# Side-chain swaps in a lumazine synthase minibinder

The target is 6,7-dimethyl-8-ribityllumazine synthase from Gammaproteobacteria: MNRVQKFSVGIIRTSWYEEKIEIIVNEITKHQNLKCEIIQVPGSLELAQAGKRLLQSKKSPLDALIFCGIVVRGQTSHYELVTTETFRSIGSLALEYPEVRMINNVFCVENKRQLENRIQKNTSNNVEALISSLVNS

The starting binder has 85 residues: DAAADAFLERLAGLTLREFVRRYPDGFRFPFRDRNGRSYVLVYERRDGDPFFDIKSRHSYFRLFFDNDIAFRNMRRFLRRLVRRS

In silico complex, binder last:
């Protein structure tokens, strides 16, 4: 009989590029040792705020937050401002909640072709690194 | 932390391409933040893709970065950890 350790994870995901975001989210939720709660937001600028609201709403602490999004140059107004603020706000939240593991899994790319074969592979690597961090704490 | 400030200065002005060329084998860099907490900055490539981790006993923050925006944001985040202002 196998014992499965369960870690409580918040997945904060954007809404654009739904098919690709679902690949990203499924790569996370397939792990049996993760108990996931999914929060969807319109865009990457809303990720950190939604993560904070989730953290504040919990009676029991979350073990981690994973921020999932896709931002593509040329299809996102003010790409550099959006990506910069997204990364800043997630980093600020990580400093505010040091007991919560945080993964910035937001893909900021120059074009859609850079996403092929990258989103599943890199998300898998990030989830494995997250689990290793949680187990070794 | 004077060593962390010196390291950040060495990274300032580099493009991502110059950074990857300068550190082909990756690196691990221990440092202390402005509150005295200990971290390790880890840069490595996994399957050709660059990953940057900021780790401590209690914290783990990972970035995937493949462009100059992500690289600059990583440096900005690290500066906020190290400097008091």
């Amino acid at each position: 009989m196998n014992r499965v350790q369960k870690f409580s994870v918040g997945i904060i995901r954007t809404s654009w590029y739904e098919e690709k975001i679902e690949i990203i989210v499924n790569e996370i939720t397939k792990h049996q040792n993760l108990k996931c709660e999914i929060i969807q937001v319109p865009g990457s600028l809303e990720l950190a705020q939604a993560g904070k609201r989730l953290l504040q709403s919990k009676k029991s602490p979350l073990d981690a937050l994973i921020f999932c999004g896709i931002v593509v140059r040329g299809q996102t107004s003010h790409y550099e401002l959006v990506t910069t603020e997204t990364f800043r706000s997630i980093g600020s939240l990580a400093l505010e909640y040091p007991e919560v593991r945080m993964i910035n899994n937001v893909f900021c790319v120059e074009n859609k072709r850079q996403l092929e074969n990258r989103i599943q592979k890199n998300t898998s690597n990030n989830v494995e690194a997250l689990i290793s961090s949680l187990v070794n704490s | 932390d004077a060593a962390a400030d010196a390291f950040l200065e060495r990274l300032a002005g580099l493009t991502l391409r110059e950074f990857v060329r300068r550190y082909p084998d990756g690196f691990r860099f221990p440092f202390r933040d402005r509150n005295g907490r200990s971290y390790v900055l880890v840069y490595e490539r996994r399957d050709g893709d660059p990953f940057f981790d900021i780790k401590s006993r209690h914290s783990y923050f990972r970035l995937f970065f493949d462009n100059d925006i992500a690289f600059r944001n990583m440096r900005r985040f690290l500066r906020r950890l190290v400097r008091r202002s």

The binder's fourth strand pairs with the target's strand at Met102 to Asn104. Its third helix lies against the target helix bearing Phe87, while its third strand and nearby residues reach the target's Lys121 to Glu128. All structures and outcomes here come from computation, not experiment.

Each step alters the parent, meaning the best binder so far, and is compared with it.

## Asp49 to Gly

Asp49, on the binder's third strand, forms a salt bridge with the target's Lys121. Does glycine here favour binding or disfavour it?

It is predicted to disfavour it, and the complex cannot be placed reliably. Glycine removes the charge and probably loosens the strand.

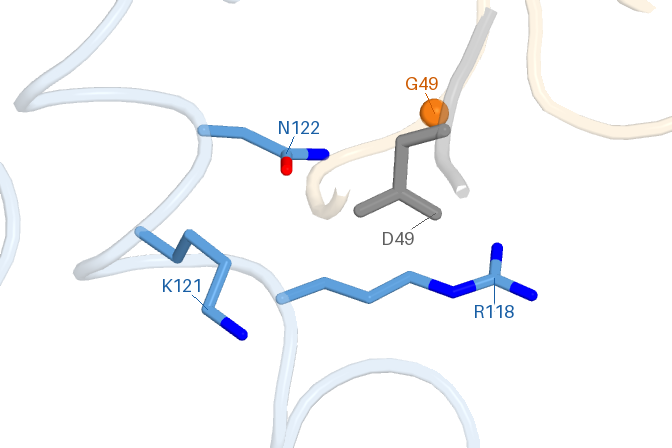
Asp49 to Gly near Arg118, Lys121 and Asn122, with the old side chain in gray, the new in orange and target residues in blue. Dashes in these pictures mark polar contacts in a single prediction; the text goes by what most predictions agree on, which may be fewer bonds.

## Ser59 to Asp

Ser59, on the fourth strand, hydrogen-bonds to the backbone of the target's Pro98. Does aspartate give better affinity than the parent has?

No, predicted affinity is far poorer, and the binding mode becomes uncertain. A carboxylate cannot donate a hydrogen bond and may be repelled by the backbone oxygen.

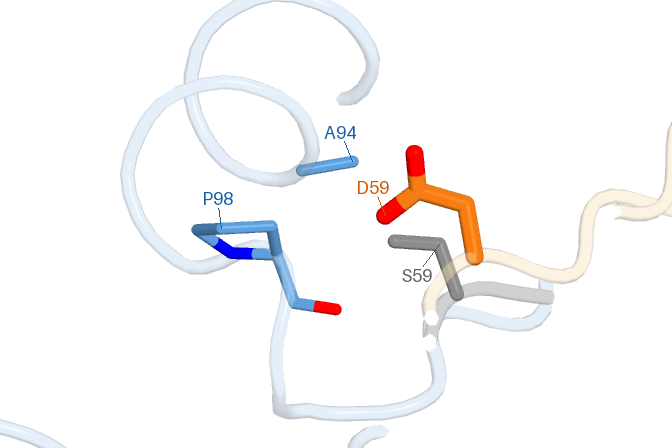
Ser59 to Asp beside the target's Ala94 and Pro98.

## Arg80 to Thr

Arg80, on the third helix, sits near the like-charged target Arg88. Is threonine a neutral change for binding?

Yes, neutral in the model, so the parent stays. Threonine makes no lasting target contact, and at the target's Leu95 the binder's Tyr39 gains packing while Phe77 loses it. Any repulsion was probably mild.

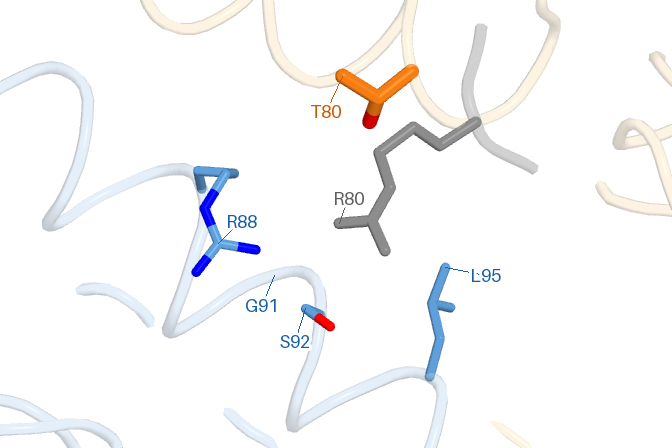
Arg80 to Thr near the target's Arg88 and Leu95.

## Ser59 to Val

Suppose valine replaced Ser59, the hydrogen-bond partner of the target's Pro98. Would that be an upgrade?

No, the prediction is more of a wash, and serine stays. Valine packs against Pro98 instead. Since aspartate fared so badly, avoiding negative charge seems to matter more than keeping the hydrogen bond.

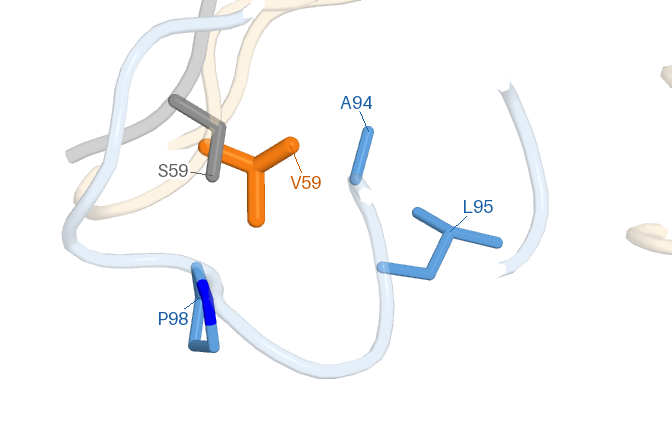
Ser59 to Val beside the target's Ala94, Leu95 and Pro98.

## Phe64 to Leu

Phe64, on the fourth strand, rests against the target's Phe107 and Asn122. Which way does affinity move with leucine?

Predicted affinity stays about level, and phenylalanine remains. Leucine reaches both partners, suggesting that a nonpolar side chain suffices without a ring.

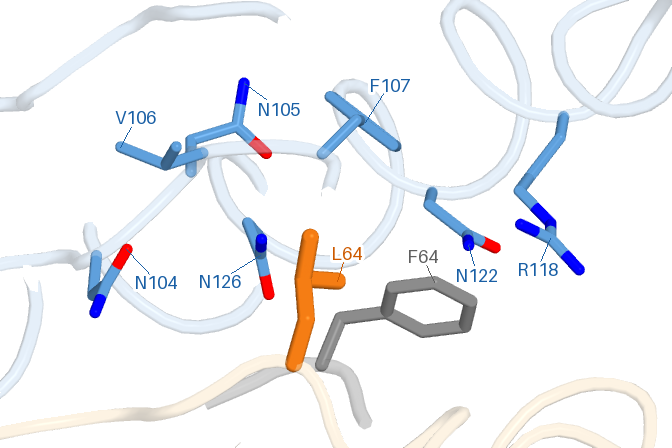
Phe64 to Leu near the target's Phe107 and Asn122.

## Asp49 to Ala and Arg62 to Gln

Asp49 pairs with the target's Lys121. Arg62, on the fourth strand, makes backbone hydrogen bonds with the target's Met102 and Asn104, lies against Ile103 and Ala129, and hydrogen-bonds to Asn126. Do alanine and glutamine favour binding?

They are computed to disfavour it, leaving no trustworthy arrangement. Losing the salt bridge or arginine's reach could each be responsible.

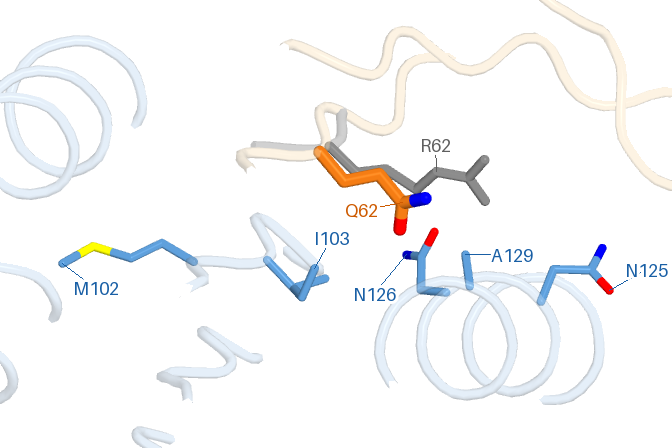
Arg62 to Gln near the target's Ile103, Asn126 and Ala129.

## Tyr60 to Leu

Tyr60, on the fourth strand, touches the target's Arg101, Ile103, Ala129 and Ser133, and pairs its backbone with Met102. Does leucine give better affinity than the parent has?

Yes, predicted affinity is better, making this the new parent. Leucine keeps the backbone pairing and the contacts with Arg101 and Ser133, while the binder's Phe64 shifts from the target's Asn122 to Asn105. A smaller side chain may let the strands settle together more comfortably.

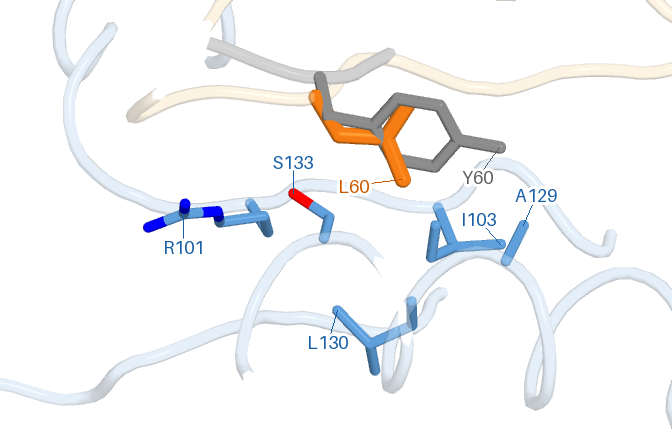
Tyr60 to Leu near the target's Arg101, Ile103, Ala129 and Ser133.

## Ser38 to Arg and Ala70 to Gln

Ser38, on the second strand, has no consistent target contact. Ala70, on the third helix, touches the target's Phe87. Are arginine and glutamine a neutral pair of swaps?

No, they are predicted to be beneficial, and both carry forward. Gln70 reaches the target's Cys108, and the binder's Asn67 gains a hydrogen bond to the target's Tyr79. Arg38 still has no regular partner. Glutamine's length is a plausible cause, though neither swap is tested alone.

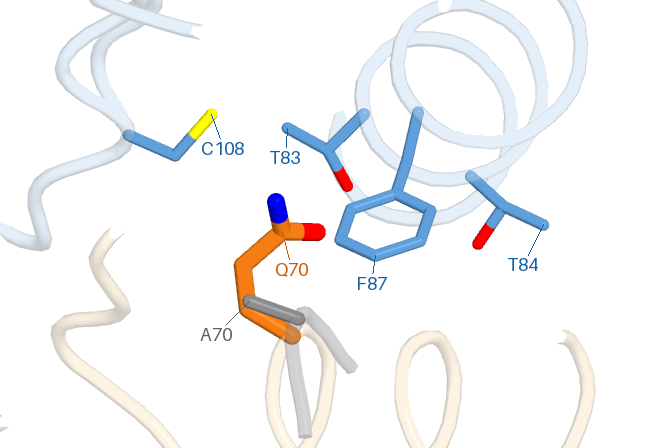
Ala70 to Gln near the target's Phe87 and Cys108.

## Asn73 to Ala and Phe77 to Val

On the third helix, Asn73 hydrogen-bonds to the target's Thr84 and touches Phe87, while Phe77 covers Phe87, Gly91 and Leu95. Would alanine and valine be an upgrade?

No, modelled binding hardly changes, and neither is kept. Ala73 still meets Phe87, and Val77 meets Gly91 and Leu95. New packing by the binder's Ile69 and Gln70 on the same target helix may offset the losses.

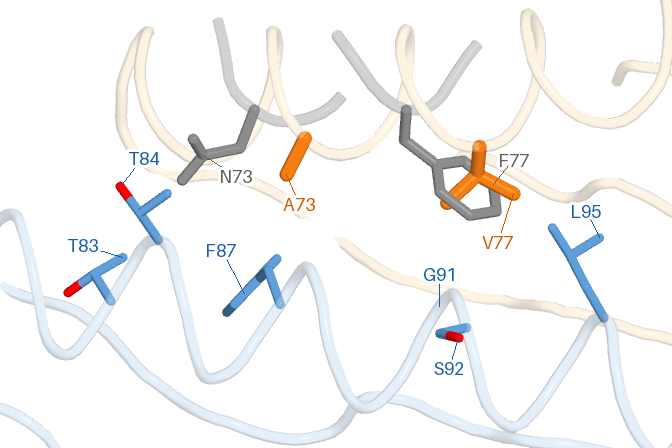
Asn73 to Ala and Phe77 to Val facing the target's Thr84, Phe87, Gly91 and Leu95.

## Phe61 to Trp

Phe61, on the fourth strand, nestles among the target's Ile90, Gly91, Ala94 and Met102. Where does tryptophan take affinity?

Downward, by prediction. Tryptophan keeps those partners, but neighbouring Arg62 loses its packing on the target's Ile103. The larger ring may crowd the pocket and displace the strand.

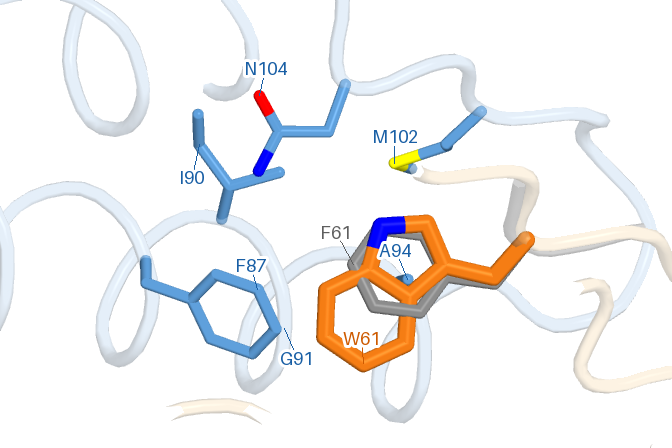
Phe61 to Trp among the target's Ile90, Gly91, Ala94 and Met102.

## Phe64 to Tyr

Phe64 now lies against the target's Asn105 and Phe107. Does tyrosine favour binding or disfavour it?

The model says it disfavours it. Tyrosine only grazes the target's Asn104, Phe107 and Asn122. Leucine was tolerated in an earlier parent, so the hydroxyl's added length or polarity is the likely problem.

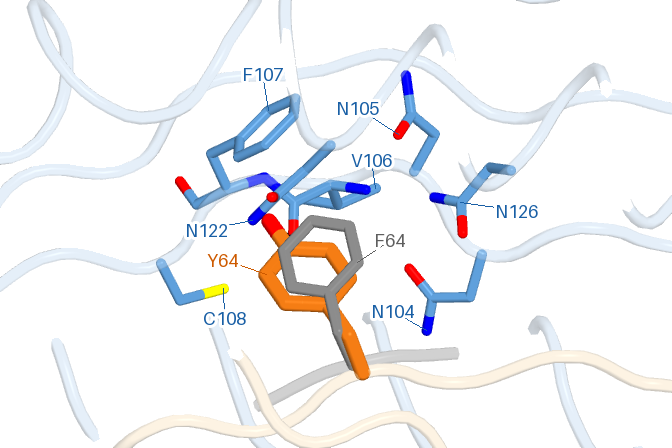
Phe64 to Tyr near the target's Asn104, Asn105, Phe107 and Asn122.

## Asn67 to Ala

Asn67, in the loop before the third helix, hydrogen-bonds to the target's Tyr79, Glu110 and Cys108 backbone. Does alanine improve on the parent's affinity?

No, expected affinity is poorer. Alanine just brushes Tyr79 and Cys108, and the binder's Ile69 loses contact with the target's Tyr79 and Glu80. The amide probably anchors this end of the helix.

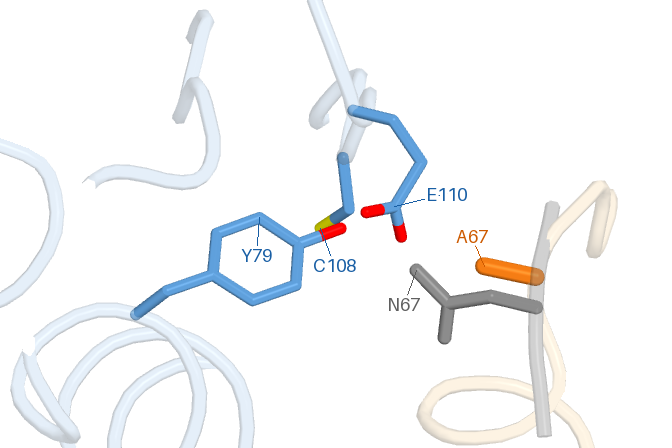
Asn67 to Ala near the target's Tyr79, Cys108 and Glu110.

## Arg62 to Met and Gln70 to Ala

Arg62 bridges the target's strand and its helical Asn126 and Ala129, while Gln70 touches the target's Cys108. Are methionine and alanine neutral here?

No, they are predicted to be strongly detrimental. Ala70 returns to the target's Phe87, and Met62 scarcely reaches Met102 and Asn126. The binder's Asp47, Asp49 and Phe51 also lose contacts. Arginine's polar tip may hold that region in place, but the swaps cannot be separated.

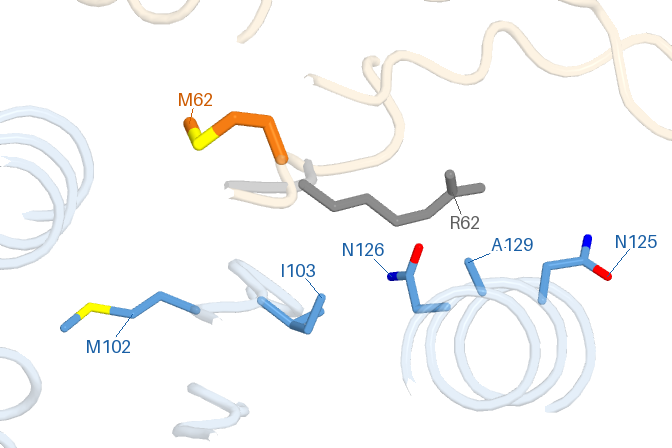
Arg62 to Met near the target's Met102, Ile103 and Asn126.

## Asp47 to Gln and Met74 to Gln

Asp47, in a loop, hydrogen-bonds to the target's Lys121 through backbone and also to Asn125. Met74, on the third helix, skims the target's Phe87. Would glutamine at both be an upgrade?

No, it is a large predicted downgrade, with no dependable binding geometry. The loop may need a short acid, or methionine may support the binder's own core.

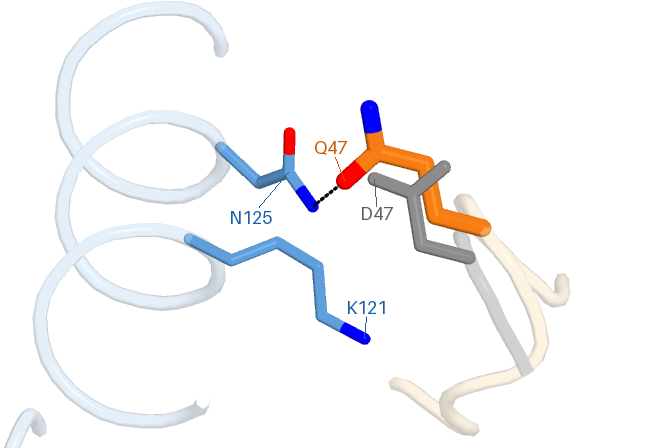
Asp47 to Gln beside the target's Lys121 and Asn125.

## Phe29 to Ser and Gln70 to Ala

Phe29, on the first strand, makes no sustained target contact, while Gln70 meets the target's Cys108. Which way do serine and alanine move affinity?

Computed affinity falls. Ser29 stays clear of the target, Ala70 touches its Phe87, and the binder's Asn67 loses its bond to Tyr79. This fits a useful role for Gln70, although removing Phe29 could also weaken the fold.

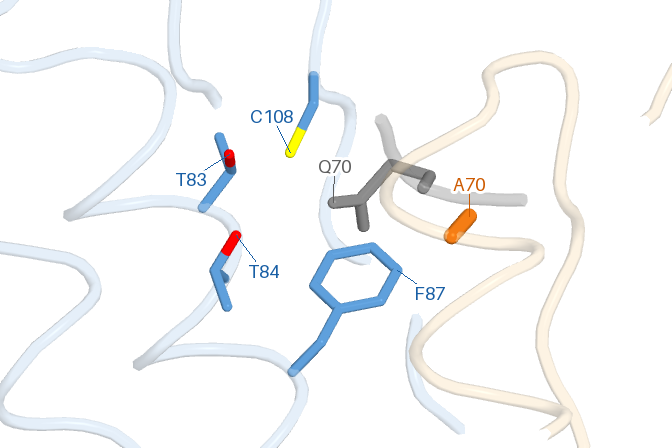
Gln70 to Ala near the target's Phe87 and Cys108.

## Arg46 to Lys

Arg46, on the second strand, initially paired with the target's Glu128 but in this parent only brushes Asn125. Does lysine favour binding?

It is predicted to disfavour it. Lysine touches Asn125 just as lightly, and farther off the binder's Asn67 and Phe77 lose contacts. The local contacts do not explain the decline.

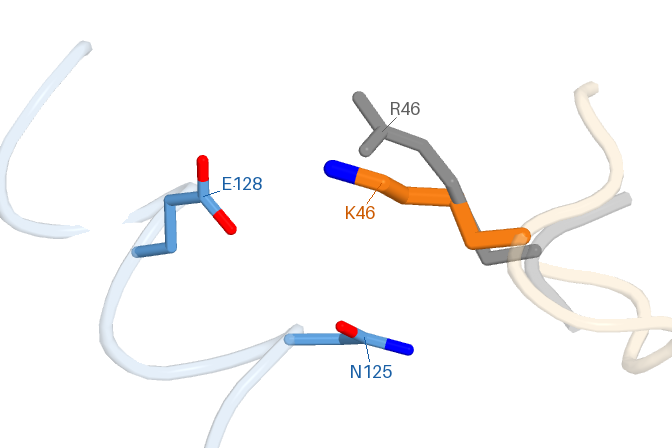
Arg46 to Lys near the target's Asn125 and Glu128.

## Phe51 to His and Ile69 to His

Phe51, on the third strand, lies across the target's Asn122, Asn125 and Asn126. Ile69, on the third helix, meets the target's Tyr79 and Glu80. Do two histidines give better affinity?

No, modelled affinity is much poorer. His69 keeps Glu80 and hydrogen-bonds to the target's Thr83, but His51 has no stable partner, and the binder's Asp49 loses its salt bridge. Lost packing at position 51 is a plausible cause, though not an isolated one.

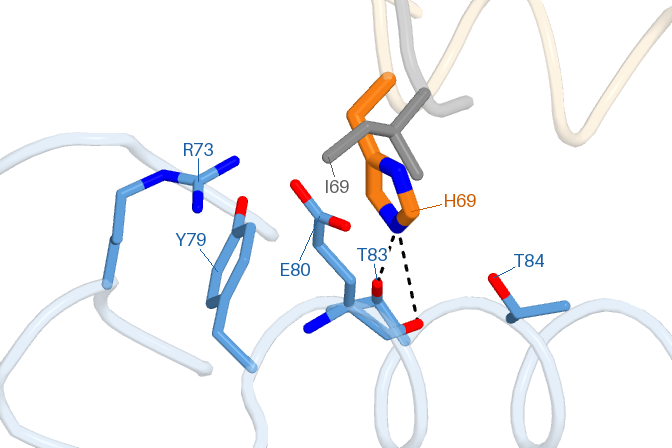
Ile69 to His near the target's Tyr79, Glu80 and Thr83.

## Phe61 to Pro and Arg72 to Ala

Phe61 fills the pocket by the target's Ile90 and Met102, while Arg72, on the third helix, barely reaches the target's Glu80. Is a change to proline and alanine neutral?

No, it is predicted to be very harmful, and the binder's placement becomes doubtful. Proline probably empties the pocket and distorts the pairing strand, though alanine's share is unknown.

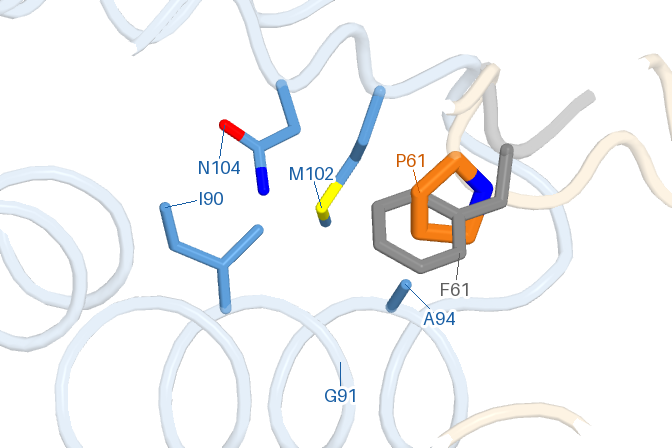
Phe61 to Pro among the target's Ile90, Ala94 and Met102.

## Leu63 to Met

Leu63, on the fourth strand, contacts the target's Phe87 and Asn104. Would methionine be an upgrade?

Yes, a predicted upgrade, and it is kept. Methionine itself only grazes Asn104, but the binder's Phe64 gains the target's Val106 and Asn122, and Ile69 gains Thr83. A flexible side chain may let its neighbours seat better.

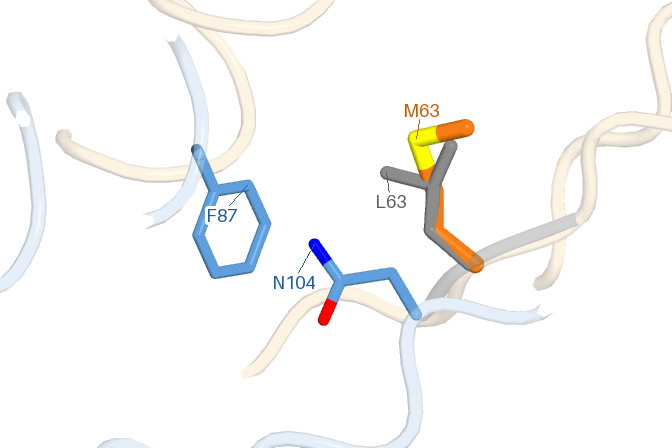
Leu63 to Met beside the target's Phe87 and Asn104.

## The resulting binder

The best design carries Ser38 to Arg, Tyr60 to Leu, Leu63 to Met and Ala70 to Gln. It has a confidently modelled interface and is predicted to bind far better than the start.

Its sequence is: DAAADAFLERLAGLTLREFVRRYPDGFRFPFRDRNGRRYVLVYERRDGDPFFDIKSRHSLFRMFFDNDIQFRNMRRFLRRLVRRS

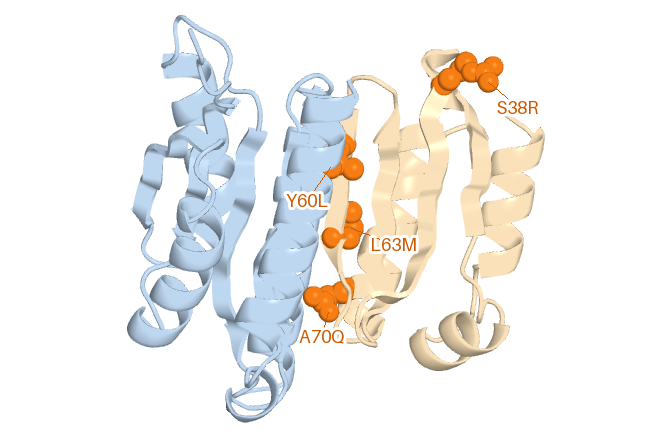
The final complex, with the target pale blue, the binder pale orange and side chains changed from the start as orange spheres.

## What this target wants

The predictions favour an intact binder strand paired with the target's Met102 to Asn104. Along it, they favour serine or valine at 59, leucine over tyrosine at 60, phenylalanine at 61, methionine over leucine at 63, and phenylalanine or leucine at 64.

Around that strand, they favour Asp49 opposite the target's Lys121, Asn67 bonding to its Tyr79 and Cys108, and arginine over lysine at 46. Paired swaps support Asp47, Phe51, Arg62 and Gln70 less directly. Binder positions 73, 77 and 80 appear to tolerate smaller side chains.

The predictions argue against aspartate at 59, tryptophan or probably proline at 61, tyrosine at 64, and stripping the polar groups from 49 or 67.